# Fitting a minibinder to a DUF86 domain-containing protein

How does a small protein fit a surface where oily side chains lie among acids, bases and histidines? Covering the nonpolar groups must be balanced against stranding polar ones away from water. That is the problem posed by this site on a DUF86 domain-containing protein from Phenylobacterium sp.

Target sequence: MTERDRSLLEDMRAFARDAVEFLGERDAADLLADKRTQYAVIRAVELVGEAASKVSADTRTSAPDLPWREAIGTRNILIHAYHELDLRLVVATVREHLPPLILRLNALLGDEPT

Starting binder, 71 residues: SKKEKIEELLKKLVEEEGSSNEQAKILYESFKKYGSDNDDYEGLYLFALKTVEKNATEEGKKLVKEIKKLF

Folding the sequences together gives this model.
């Protein structure tokens, strides 16, 4: 794993942690009513996808259990975040899929879980 | 079209899953309302499909796999 790929994996983890923290216990209705938090969550999710898109094919192939296609595809969320984005899907994604991603990234980076 | 085919399969998925898999309904409604023949929503919809599959029936899981092939 190159030094660049390690840095990108660290970015993915940091942005995924941000999205989880910013969302907190909010549901979609809470997020709809709080544009500041909504934009922060959406941006963090987009940044996970942007970092993932830059990770080398060799590194992605070595960790095929990560949701690479799903994460890379989130890069475009910001383009459609204004009135066409269903926040129920965003909340479900952050809540259901980012914590397992963080755990897997901890393992790939050789960090101890906390 | 690809969009029409995905929408048709999502409708079948909602009918198969009924009320026991609310995420299937949410995904179908989102796709129908915001529907996209481009990749802008692909990641979000692929994540949603993973959530649906987790609690899906055997036939529902088959439908999820078919839908994934169209993205």
């Amino acid at each position: 794993m190159t030094e660049r790929d390690r840095s990108l994996l660290e970015d993915m983890r940091a942005f995924a942690r941000d999205a989880v923290e910013f969302l907190g216990e909010r549901d979609a209705a809470d997020l709809l009513a709080d544009k500041r938090t909504q934009y922060a969550v959406i941006r963090a999710v987009e940044l996970v996808g942007e970092a993932a898109s830059k990770v080398s094919a060799d590194t992605r192939t070595s960790a095929p259990d990560l949701p690479w296609r799903e994460a890379i595809g989130t890069r475009n969320i910001l383009i459609h975040a204004y009135h066409e984005l269903d926040l129920r899907l965003v909340v479900a994604t952050v809540r259901e899929h980012l914590p397992p991603l963080i755990l897997r990234l901890n393992a790939l980076l050789g960090d101890e879980p906390t | 079209s690809k969009k029409e085919k995905i929408e048709e399969l999502l409708k079948k998925l909602v009918e198969e899953e009924g009320s026991s898999n609310e995420q299937a309904k949410i995904l179908y409604e989102s796709f129908k309302k915001y529907g996209s023949d481009n990749d802008d929503y692909e990641g979000l919809y692929l994540f949603a499909l993973k959530t649906v599959e987790k609690n899906a029936t055997e036939e529902g899981k088959k439908l999820v796999k078919e839908i994934k092939k169209l993205f």

Every complex here is modeled, so all binding outcomes are predictions rather than measurements. Swaps are made in the binder, and each candidate is compared with the parent sequence, the best design up to that point.

## L44M and L46Q

What happens when two leucines in helix 3 become methionine and glutamine?

The result is a large predicted loss. M44 keeps leucine's contact with target L89 and adds I77, but Q46 rests only on target E70, where L46 also covered R69. Binder D40 also loses hold of target H80. Polar glutamine may cover these side chains' carbon stems poorly, though either swap could be responsible.

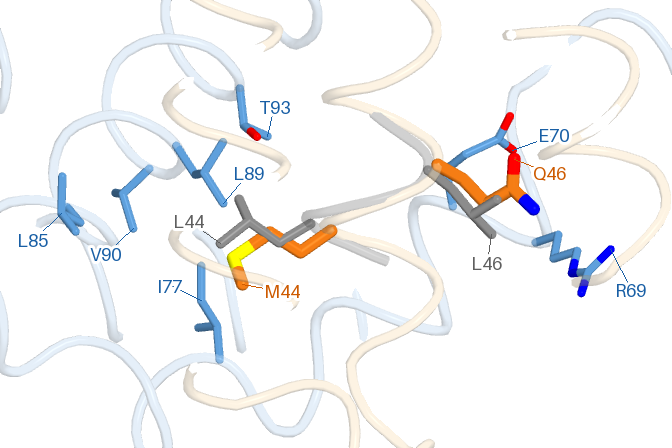
L44M and L46Q near target R69, E70, I77 and L89, with old side chains gray, new ones orange and target residues blue. In every panel, a dashed line is a polar contact in that particular model; only those that persist from model to model count as bonds in the text.

## Q23M and F47V

How does methionine at 23 fare alongside valine at 47?

Together they give a predicted loss. Position 23, in helix 2, only grazes target L89 and A92 either way. V47, in helix 3, keeps target E70, T93 and H97 but misses P67, A71 and T74, which phenylalanine reached. The missing ring is the likelier cause, although it is not tested alone here.

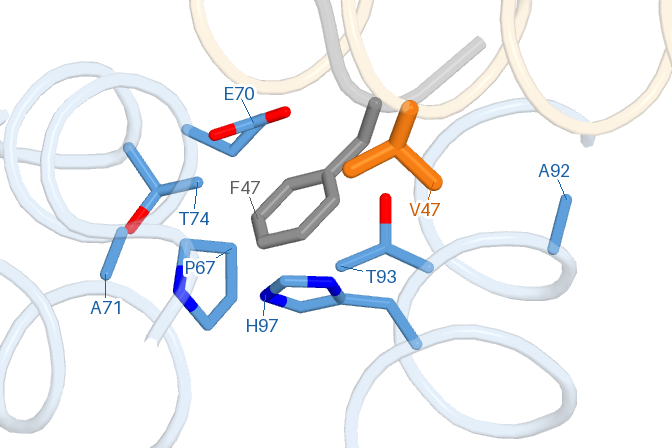
F47V beside target P67, E70, A71, T74, T93 and H97.

## A48D

What does an acid do at position 48 in helix 3?

There is no predicted change. D48 presses against target L89, which alanine only brushed, but leucine offers its charge no partner. Elsewhere, new contacts with the target may offset the lost salt bridge between binder E42 and target R69.

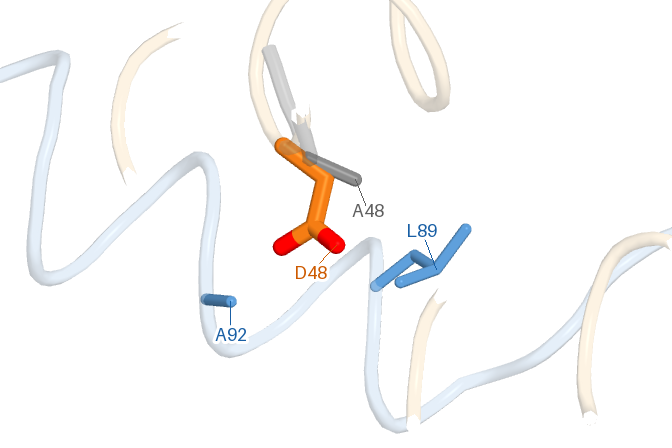
A48D beside target L89 and A92.

## S30N

How does asparagine compare with serine in helix 2?

It brings a predicted loss. N30 still lies against target D86 and also reaches L89, but binder Y45 loses L89 and binder D40 loses target H80. The longer side chain may disturb the surrounding fit.

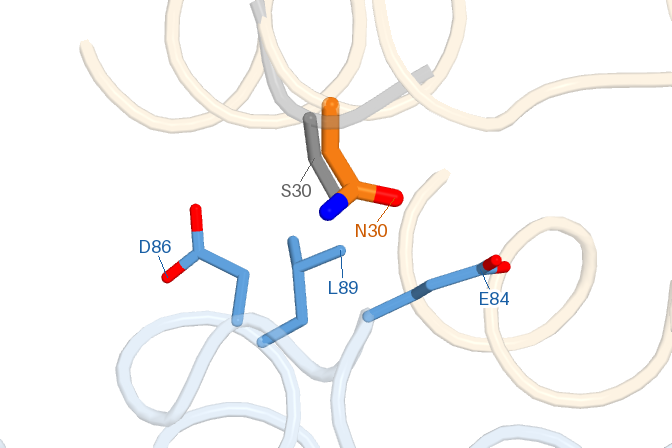
S30N with target E84, D86 and L89.

## S30W

What about tryptophan at the same position?

This too is a predicted loss. W30 extends beyond target D86 to L85 and L89 and hydrogen-bonds to the E84 backbone. Yet binder Y45 again loses L89, suggesting that larger residues here compete with a neighbor for the same surface.

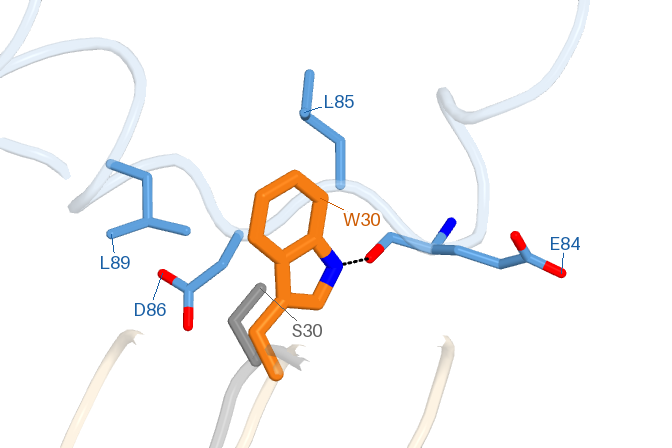
W30 from the S30W swap among target E84, L85, D86 and L89.

## F47A

What follows from trimming position 47 to alanine?

A predicted loss follows. A47 retains its contact and backbone hydrogen bond with target H97 but gives up P67, E70, A71, T74 and T93. Since this swap stands alone, it points to the ring's broad coverage as valuable.

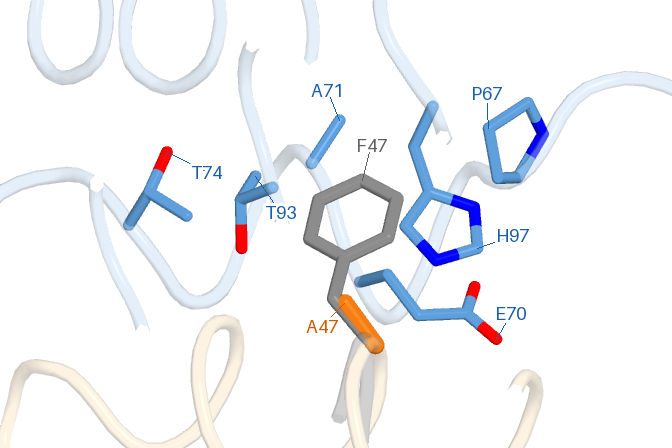
F47A with target P67, E70, A71, T74, T93 and H97.

## Y41N and L46I

How do asparagine and isoleucine fare together in helix 3?

The prediction is about level with the parent sequence. N41 hydrogen-bonds to the target E84 backbone as tyrosine did, and I46 covers target R69 and E70 as leucine did. Both appear to fill the old roles, so nothing is carried forward.

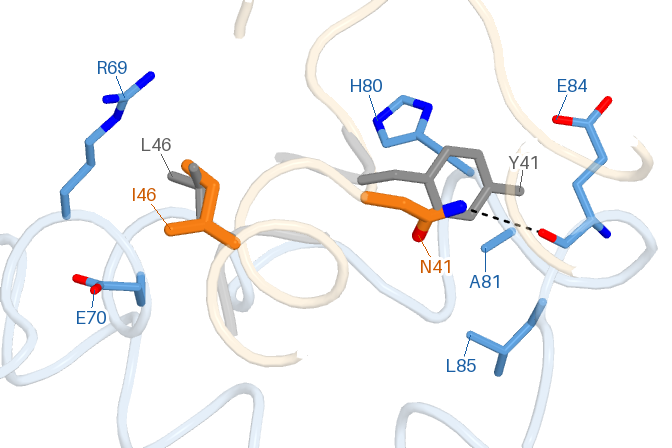
Y41N and L46I near target R69, E70 and E84.

## I26H and F47N

What if positions 26 and 47 both turn polar?

The pair produces a predicted loss. In helix 2, I26 lay against target R88 and L89, whereas H26 scarcely meets R88, and binder E29 loses its salt bridge to that arginine. N47 hydrogen-bonds to target T93 but leaves P67, A71 and T74. Reduced nonpolar packing at either position could explain the result.

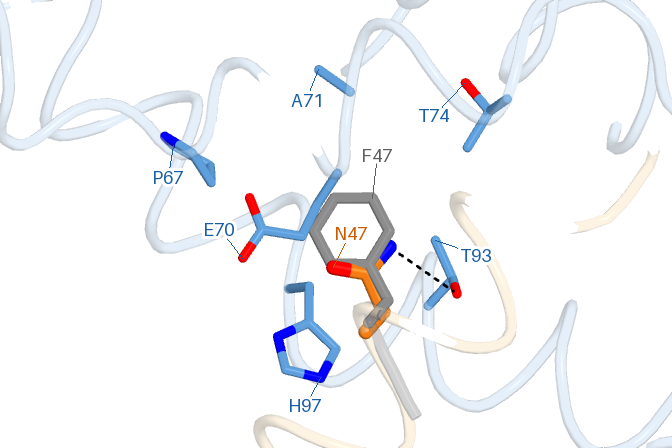
F47N beside target P67, E70, A71, T74, T93 and H97.

## F47W

How does tryptophan compare with phenylalanine at 47?

It yields a predicted gain and joins the parent sequence. W47 keeps target P67, E70, A71, T93 and H97, gives up T74, and adds a hydrogen bond to the E70 backbone. The indole ring offers both a broad face and an NH donor, which plausibly suits this partly polar patch.

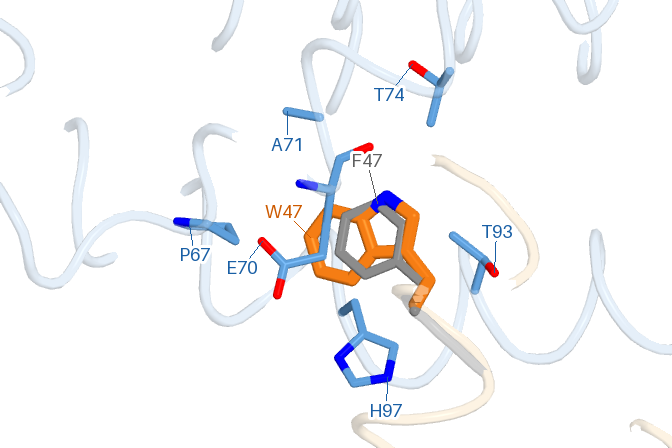
F47W among target P67, E70, A71, T74, T93 and H97.

## Y41L and K65E

What comes of leucine at 41 with a charge reversal in helix 4?

Neither a gain nor a loss is predicted, and the parent sequence stays. With W47 in place, Y41 only skims target H80 and E84, while L41 settles against A81 and E84. Position 65 has no lasting target contact with either charge.

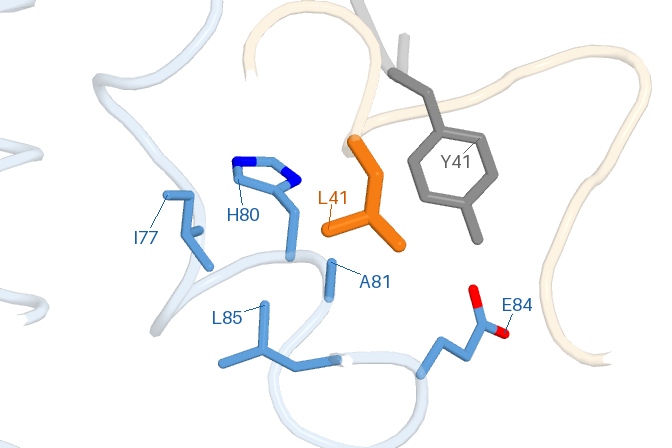
Y41L near target H80, A81 and E84.

## Y41L and T51S

And if that leucine comes with serine at 51?

This combination is a predicted gain, and both swaps are kept. L41 again meets target A81 and E84. In helix 3, T51 hydrogen-bonded to target H97, and S51 bonds to both E96 and H97, perhaps because losing a methyl group frees the hydroxyl to turn. Binder Q23 also bonds to target E96. The previous candidate hints that serine matters, but T51S is never tried alone.

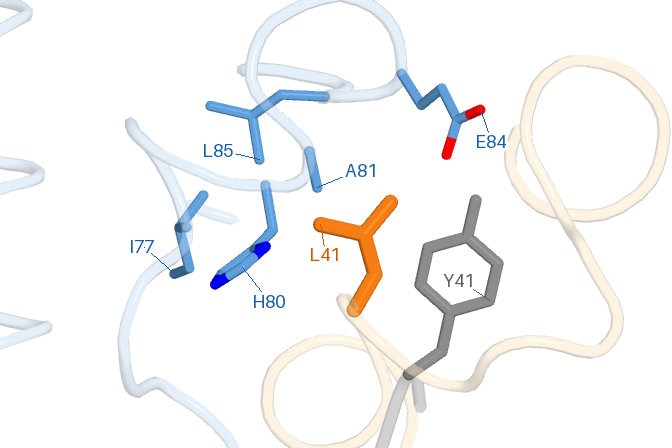
Y41L with target I77, H80, A81, E84 and L85.

## E42G and G43N

What happens when these neighbors in helix 3 change together?

The candidate shows a predicted loss. G42 cannot form glutamate's salt bridge with target R69, while N43 preserves glycine's backbone hydrogen bond to target G73. Binder L41 also loses target E84. The missing charge, a more flexible helix or crowding at 43 could each contribute.

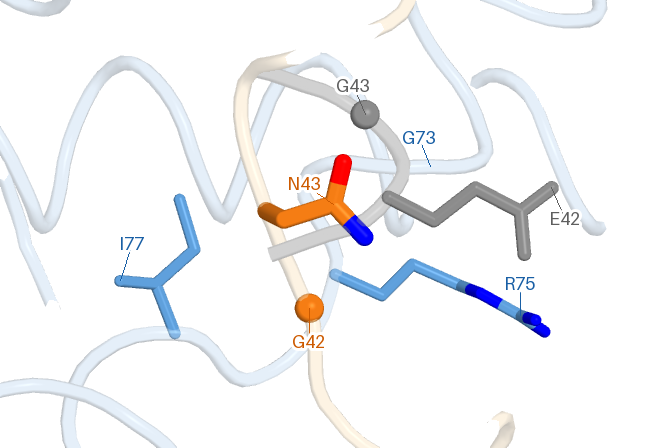
E42G and G43N near target G73, R75 and I77, with the old binder laid onto the new pose.

## K68E

Does the charge at position 68 in helix 4 matter?

Reversing it leaves the prediction essentially unchanged. Lysine and glutamate both hydrogen-bond to target R69 through their own backbone, which probably explains the indifference to the side chain.

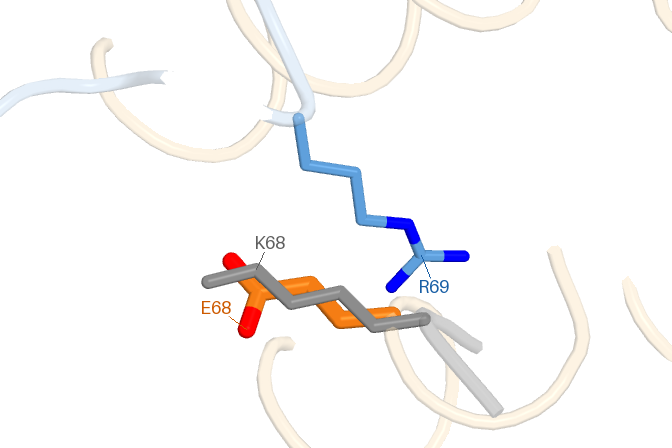
K68E beside target R69.

## D40N

What does neutralizing this loop aspartate do?

No clear predicted gain or loss emerges. N40 sits against target H80 just as D40 does in the parent sequence, so the similar shape seems sufficient without the charge.

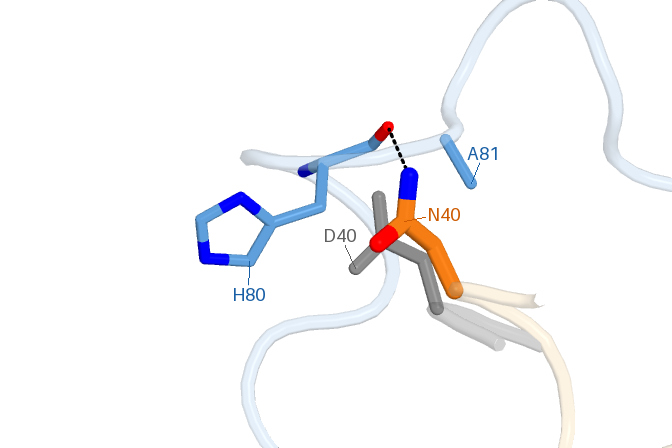
D40N beside target H80 and A81.

## Q23M

How does methionine at 23 do on its own?

Here it gives a predicted gain and is carried forward. M23 gives up glutamine's hydrogen bond to target E96 and only lightly touches L89, A92 and E96, so its own contacts do not explain the result. Shifts elsewhere may help: binder D40 bonds to target H80, while binder Y34 and L41 trade target L85 and A81 for H83 and I77.

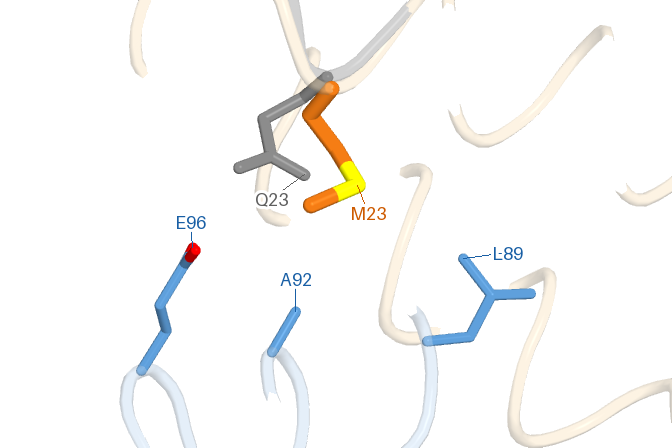
Q23M near target L89, A92 and E96.

## L44F

What does an aromatic ring do at position 44?

It causes a predicted loss. L44 now nestles among target T74, I77, L85 and V90, and F44 exchanges V90 for L89. Binder Y34, L41 and L46 lose target D86, H80 and E70, respectively, as though the rigid ring shifts the surrounding interface.

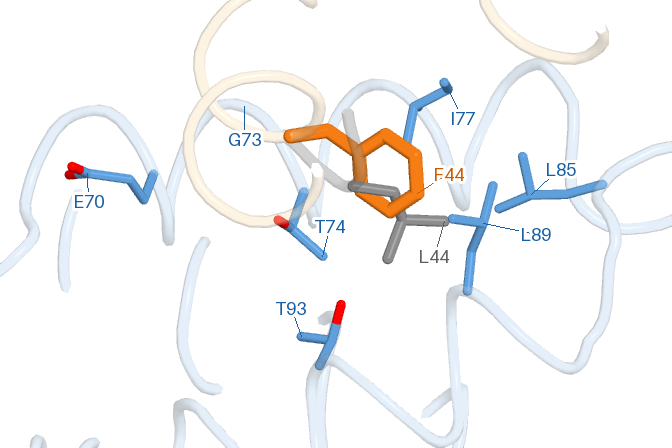
L44F among target T74, I77, L85 and L89.

## F71I

How does isoleucine fare as the binder's terminal residue?

The swap registers a predicted loss. F71 hydrogen-bonds through its backbone to target R69, which I71 hardly reaches, and binder W47 loses its bond to the target E70 backbone. Phenylalanine may help hold this end of the binder in position.

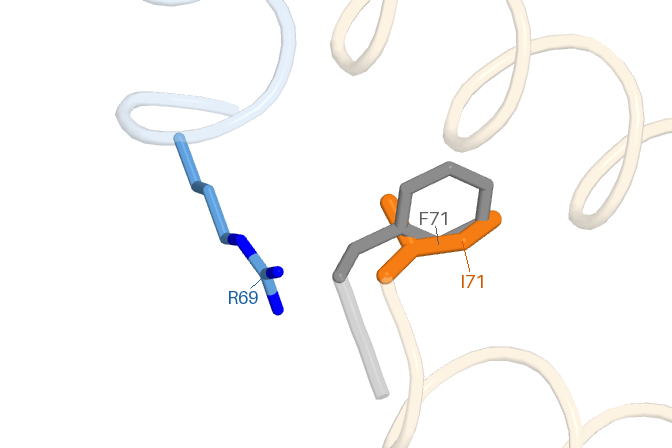
F71I beside target R69.

## The resulting design

The best design carries Q23M, Y41L, F47W and T51S. It shows a large predicted gain over the start, and its interface is modeled with confidence.

Final sequence: SKKEKIEELLKKLVEEEGSSNEMAKILYESFKKYGSDNDDLEGLYLWALKSVEKNATEEGKKLVKEIKKLF

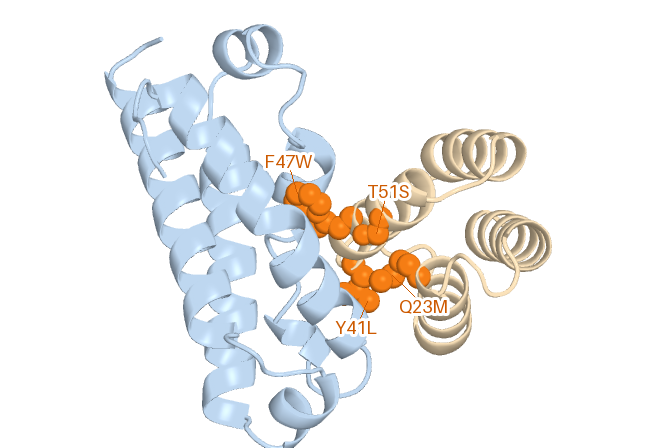
The final complex, with the target pale blue, the binder pale orange and side chains that differ from the start as orange spheres.

## What does this target want from a binder?

The predictions favor an interface centered on binder helix 3. Position 47 wants a large aromatic, preferably tryptophan, spanning target P67, E70, A71, T93 and H97. Leucine suits 44, against target T74, I77, L85 and V90, and a branched nonpolar residue suits 46, over target R69 and E70. L41 and S51 are favored as a pair, with the serine bonding to target E96 and H97.

Around this core, the favored design keeps a small serine at 30, I26 and E29 against target R88, and E42 and the F71 backbone engaging target R69. Methionine is preferred at 23 for unclear reasons, while charge seems to matter little at 40 and 68.

The predictions argue against shrinking 47, enlarging 30, putting phenylalanine at 44 or isoleucine at 71. Polar residues at 26 and 46, and glycine at 42, are suspect but appear only in paired swaps. An added contact tends to help little when it costs neighboring residues theirs.